Nanobody variants against the AA1-like domain-containing protein of Cryptococcus

The target is the Cryptococcus AA1-like domain-containing protein.

Target sequence: MFKSATVLATLALIVSPVLAADYRVLVNKPDCQTVDQFKFNYETLCPVFDVGSPNTYKGVLFEAGDFSGANNATQARVYCTWTNATDGSTYTLSDDVAISLGGSKA

Starting nanobody, numbered sequentially along the chain: QLQLVESGGGLVQAGGSLRLSCTASGSTVGMGWFRQGPGKEREFVASINVKFGITYYVDSVKGRFTISRDNAKNTLYLQMNSLKSEDTAVYYCAALTRARGIFTFHWGKGTRVTVSS

In silico complex, binder last:
């Protein structure tokens, strides 16, 4: 189902559409990588992170900095999402990918 | 030890095209291109995931550059069209490898691209 996004107190008069979830979490960059290296590594590793799994890659995002627009050299807002092959549900490996690259959960 | 060998750099006029190549000596989980312009830090340009062929580009090259890979030859390409003077840089091939749960980042030696107006 597809609908235009809207943000109003009267949104209840229109049945709720399924909107894209914001899976972004804040992570700390490892000291020994530049932000661009961390981005490359994160985006490269996420789609293949779950080696041998019947589950499937869904999506990845990497944005330098925190949610306030600061810390562009030391933090990133990221997600790594996969689809469970059994029930079709979305799950995340967002922190797991960062930690495996030497980063940390913020 | 993974080896990455770039080629295809050179001198080209603005608006022109070049195709860069990078051959990897072994398996990678992904490859990409970075570049370093005069007086600048090395920056990301484009990447491709080996398994799924998923690509990413820095905004300044979208629509002009195309990354691709020949899996049989272990060779990464960057087709650079509509070149601009700000594309002048040394271009570095990069790769991520996985061995026994360890991920290792690798640089190539670089190939120089000069865009003249």
């Amino acid at each position: 189902m597809f609908k235009s996004a809207t943000v109003l107190a009267t949104l209840a008069l229109i049945v709720s559409p399924v909107l894209a979830a914001d899976y972004r979490v804040l992570v700390n960059k490892p000291d020994c990588q530049t932000v661009d290296q961390f981005k490359f590594n994160y985006e490269t590793l996420c789609p293949v992170f779950d080696v041998g799994s019947p589950n499937t890659y869904k999506g990845v995002l990497f944005e330098a900095g925190d949610f306030s627009g600061a810390n562009n050299a030391t933090q990133a807002r990221v997600y790594c999402t996969w689809t469970n092959a059994t029930d079709g549900s979305t799950y995340t490996l967002s922190d797991d990918v960062a930690i495996s690259l030497g980063g940390s959960k913020a | 030890q993974l080896q990455l060998v770039e080629s295809g750099g050179g001198l080209v006029q603005a608006g022109g095209s070049l195709r860069l190549s990078c051959t990897a000596s072994g398996s990678t989980v992904g490859m990409g291109w970075f570049r370093q312009g005069p007086g600048k830090e090395r920056e990301f340009v484009a990447s491709i995931n080996v398994k799924f062929g998923i690509t990413y580009y820095v905004d300044s090259v979208k629509g002009r550059f195309t990354i691709s890979r020949d899996n049989a030859k272990n060779t990464l390409y960057l087709q650079m069209n509509s070149l601009k003077s700000e594309d002048t840089a040394v271009y570095y091939c990069a790769a991520l490898t996985r061995a026994r749960g360890i991920f290792t980042f690798h640089w190539g030696k670089g190939t120089r691209v000069t865009v003249s107006s």

All structures and binding outcomes here come from computation, and none has been measured.

1. How does G30L affect the thermodynamic favourability of binding? Result: it is predicted to go down. The binder's G30 only grazes target F40 and T44, and with leucine there is no reliable pose. Glycine has no side chain, so the spot may lack room for one.

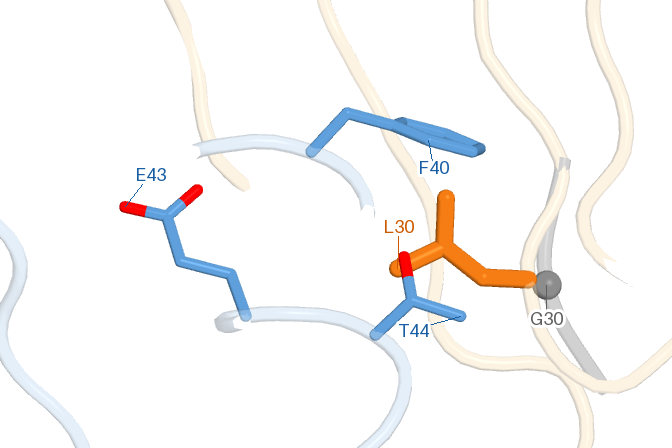
G30L laid onto the baseline pose, with the old residue gray, the new one orange and target F40, E43 and T44 blue. In every panel, a dashed line is a polar contact in that particular model; the text follows the consensus of the predictions, so the two can differ.

2. Should you prioritize V29H when choosing binders to make? Result: no, predicted binding falls sharply. The binder's V29 rests against target V48, whereas the histidine variant cannot be placed with confidence. A larger, more polar ring probably spoils the pairing of two small hydrophobic side chains.

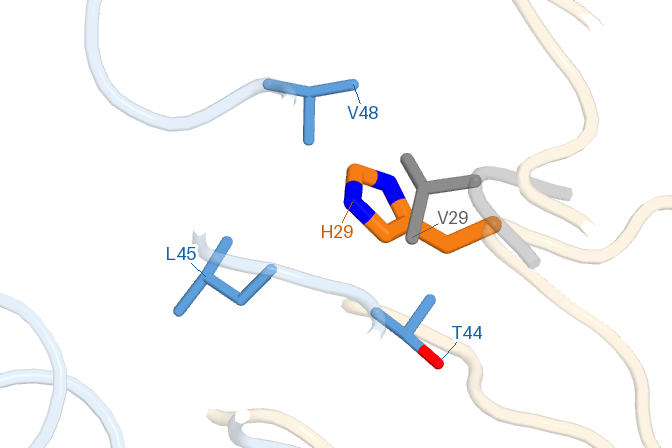
V29H beside target T44, L45 and V48.

3. Does F105A make the binder less effective? Result: yes, it is predicted to bind less well. The binder's F105 lies against target Q37 and F40. Alanine removes the ring and the pose becomes uncertain, suggesting that this helical patch needs more cover than a methyl group offers.

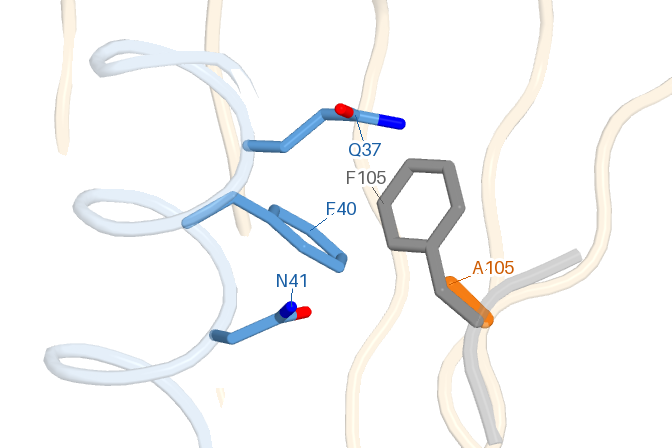
F105A on the baseline pose, with target Q37, F40 and N41.

4. What does F105Y do to the favourability of binding? Result: it drops steeply in the model. Tyrosine adds only a hydroxyl to the ring that meets target Q37 and F40, yet no dependable pose remains. That group may be crowded, or buried without a hydrogen-bond partner.

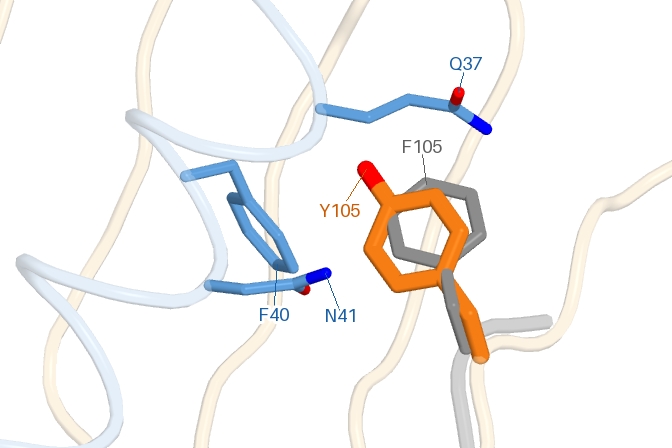
F105Y on the baseline pose, near target Q37, F40 and N41.

5. Does V29Q deserve priority? Result: no, expected binding is much weaker. Valine's contact with target V48 gives way to an unsettled complex. Like histidine, glutamine is longer and more polar, which points to a need for a compact nonpolar residue.

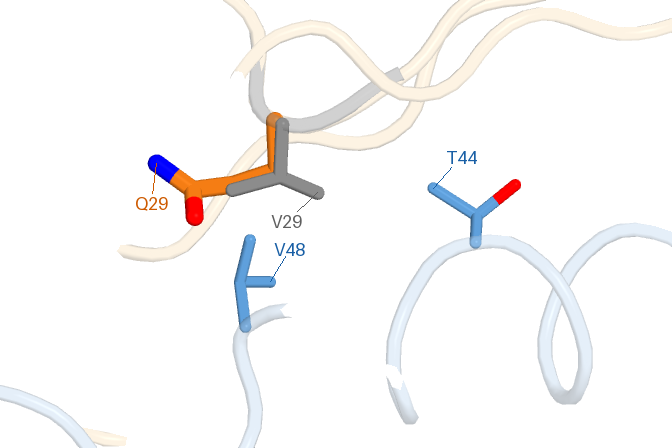
V29Q on the baseline pose, with target T44 and V48.

6. Does F103Y render the binder less effective? Result: no, it is predicted to be more effective, and this variant becomes the baseline. The binder's F103 touches target L45, and tyrosine keeps that contact while also reaching L101. The longer side chain seems to bridge these two helical leucines better.

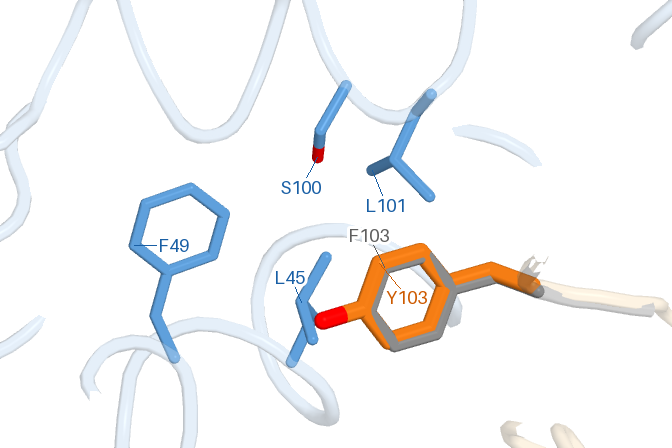
F103Y among target L45, F49, S100 and L101.

7. How does the favourability of binding respond to A94V? Result: it is computed to fall a long way. The binder's A94 just brushes target F40, and valine leaves no convincing pose. Its two extra methyl groups may crowd the target's ring or the nanobody's own framework.

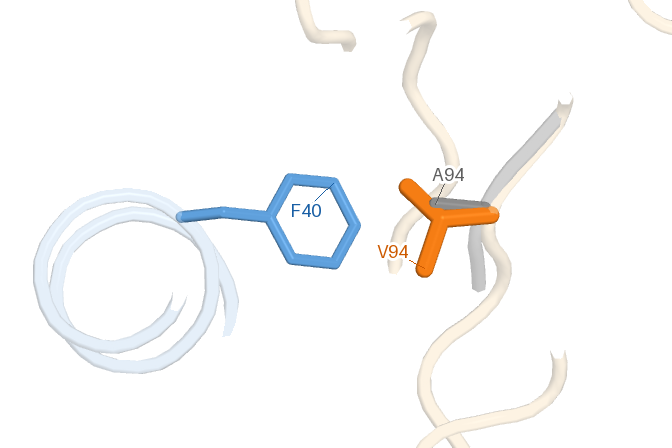
A94V on the baseline pose, next to target F40.

8. Should R98Y move up your list of binders to make? Result: no, predicted binding falls. The binder's R98 hydrogen-bonds to the backbone of target V48, in a loop, while tyrosine holds no consistent contact. The binder's F105 picks up target N41, apparently too little to compensate.

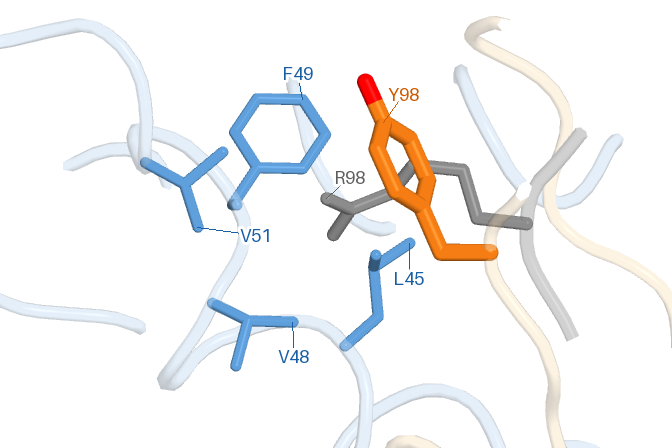
R98Y with target L45, V48, F49 and V51.

9. Is the binder less effective with F52K + L96I? Result: yes, far less, by prediction. In the baseline, binder F52 meets target P47, and binder L96 meets target N41 and T44; the variant has no trustworthy pose. A charge beside proline or altered branching against the helix could be responsible, but the swaps cannot be judged separately.

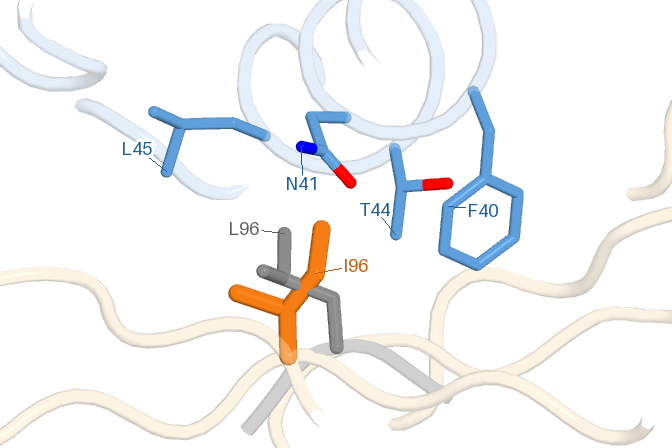
The L96I swap near target F40, N41, T44 and L45.

10. How does L96G affect the favourability of binding? Result: it goes down in the model. Leucine's packing against target N41 and T44 disappears, and the nanobody adopts a different pose in which glycine merely skims target V48. In this baseline, leucine may help hold the binder's orientation.

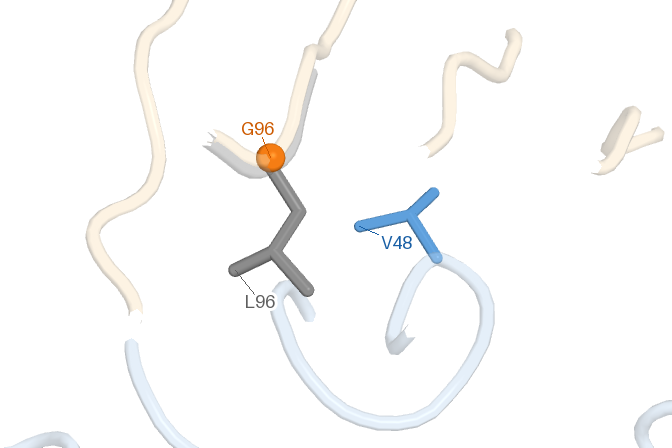
L96G near target V48, with the baseline binder laid onto the variant's pose.

11. Is V29Y + M31Y worth prioritizing? Result: no, expected binding falls greatly. Binder V29 sits against target T44 in this baseline, and binder M31 lightly touches target F40. With two tyrosines the placement is unreliable, plausibly from excess bulk, though neither swap can be singled out.

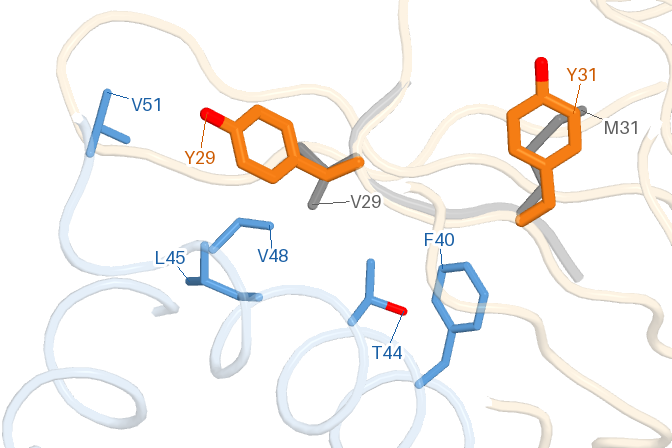
V29Y + M31Y on the baseline pose, with target F40, T44 and V48.

12. Does F105W leave the binder less effective? Result: yes, predicted binding is much poorer. Phenylalanine's fit against target Q37 and F40 is replaced by an uncertain pose. Since alanine, tyrosine and tryptophan all lose ground, the site appears to suit a nonpolar ring of just phenylalanine's size.

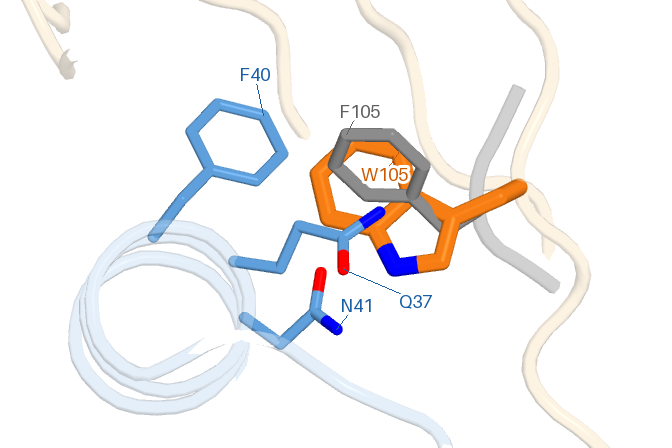
F105W on the baseline pose, beside target Q37, F40 and N41.

13. What happens to the favourability of binding with F52V + R98F? Result: it is predicted to rise greatly, and both swaps join F103Y in the baseline. Binder position 52 trades contact with target P47 for V48. Position 98 loses its hydrogen bond to the target V48 backbone and gains no stable contact, while binder F34 and F44 let go of target D36. These contacts do not explain the gain, and neither swap alone can take the credit.

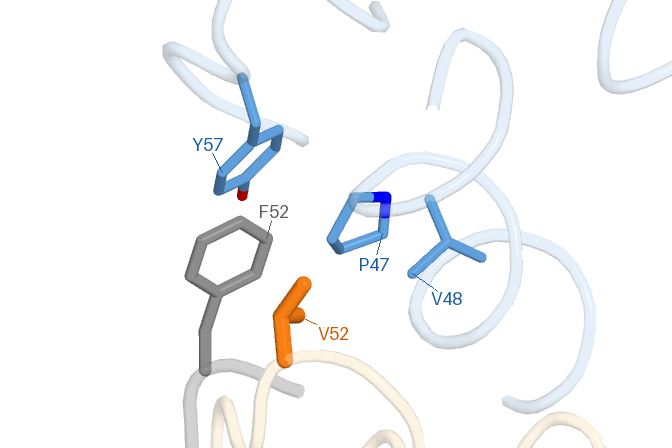
The F52V swap with target P47, V48 and Y57.

14. Should you prioritize M31Y + L96R? Result: no, modelled binding drops sharply. Binder M31 grazes target F40 and binder L96 lies against target N41 and T44, but the variant finds no secure pose. Both swaps add bulk near the helix and one adds charge, so either could be at fault.

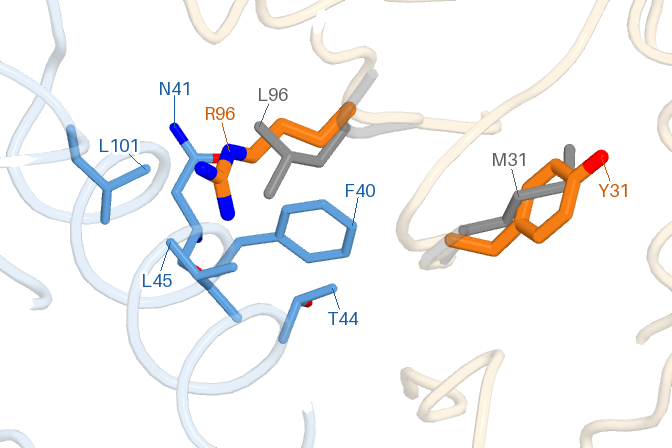
M31Y + L96R on the baseline pose, with target F40, N41 and T44.

15. Does L96Y make the binder less effective? Result: yes, much less, according to the prediction. Leucine fits against target N41 and T44, whereas tyrosine leaves the pose in doubt. A large, rigid ring probably cannot be accommodated so near the helix.

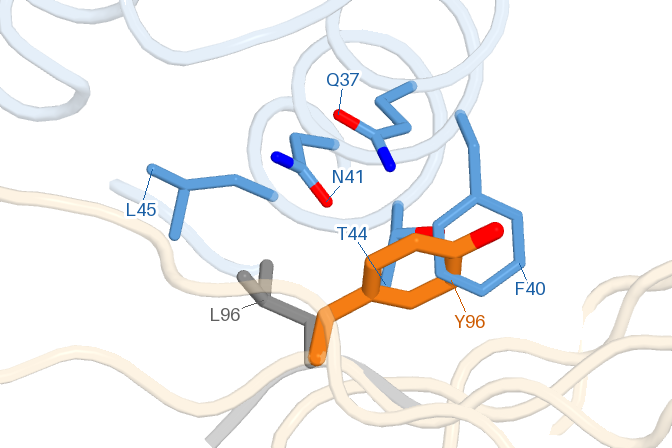
L96Y on the baseline pose, near target F40, N41, T44 and L45.

16. How is the favourability of binding affected by Y103F? Result: it is computed to go down steeply. Both rings contact target L45, S100 and L101, and binder F34 and F44 even regain contact with target D36. The contacts do not account for the loss, but together with variant 6 it suggests that the tyrosine hydroxyl matters.

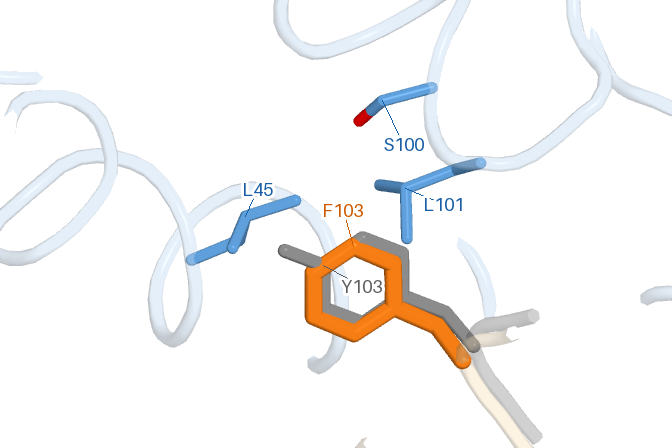
Y103F beside target L45, S100 and L101.

17. Should you prioritize L96G on the current baseline? Result: yes, predicted binding rises, and the swap is kept. Leucine's contacts with target N41 and T44 give way to a faint touch on F40. Binder V29 gains target V48, and binder F34 gains target D36 and Q37, while binder V52, I54 and Y56 lose target V48, P47 and V60, respectively. The same swap lowers predicted binding in variant 10, so its effect appears to depend on F52V + R98F. With that pair present, removing leucine may let the binder settle without changing its overall pose.

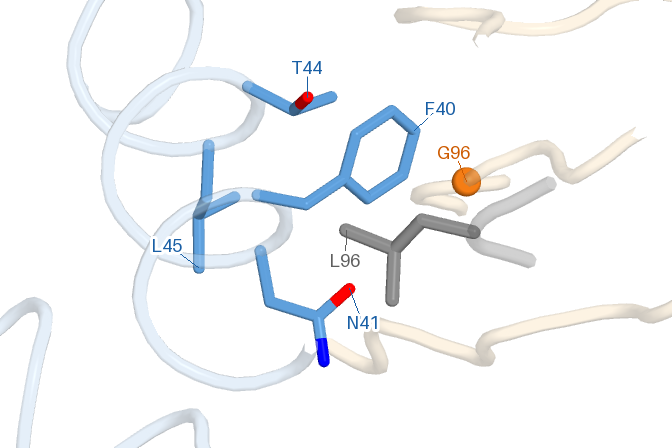
L96G with target F40, N41, T44 and L45.

The best design overall carries F52V + L96G + R98F + F103Y. It is predicted to bind far better than the start, with a confidently modelled interface.

Final sequence: QLQLVESGGGLVQAGGSLRLSCTASGSTVGMGWFRQGPGKEREFVASINVKVGITYYVDSVKGRFTISRDNAKNTLYLQMNSLKSEDTAVYYCAAGTFARGIYTFHWGKGTRVTVSS

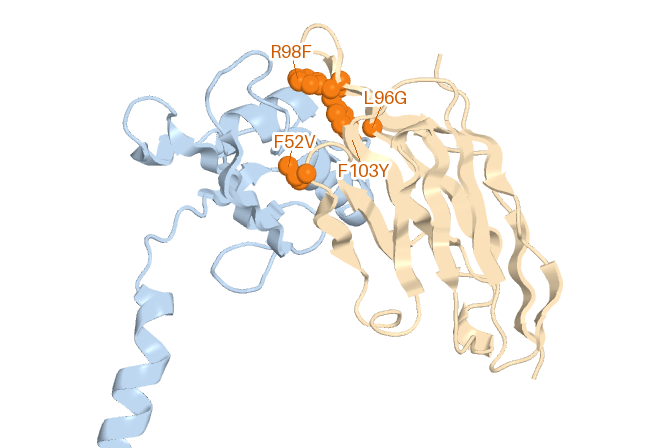
The final complex, with the target pale blue, the binder pale orange and side chains that differ from the start as orange spheres.

The predictions favor a binder that covers the target's helical stretch from D36 to L45, and the loop after it, with closely fitted, mostly hydrophobic side chains. The clearest preferences are phenylalanine at binder position 105, against target Q37, F40 and N41, and compact valine at 29, against target T44 and V48. They also favor tyrosine at 103, which in the final model hydrogen-bonds to target N41 and contacts T44, L45 and L101.

Valine at 52 and phenylalanine at 98 are favored as a pair. In the final model, the valine meets target P47 and Y57, and the ring lies on the hydrophobic patch of target L45, V48, F49 and V51. Glycine at 96 helps only in the design carrying that pair. Among the positions never varied, binder F34, S47 and W107 help cover target D36, Q37 and F40. Hydrogen bonds also link the binder's F44 backbone to target D36, and binder N49 to the target's T44 backbone.

The predictions argue against extra bulk at binder positions 30, 94 and 96, larger polar residues at 29, resizing the ring at 105, and removing the hydroxyl at 103.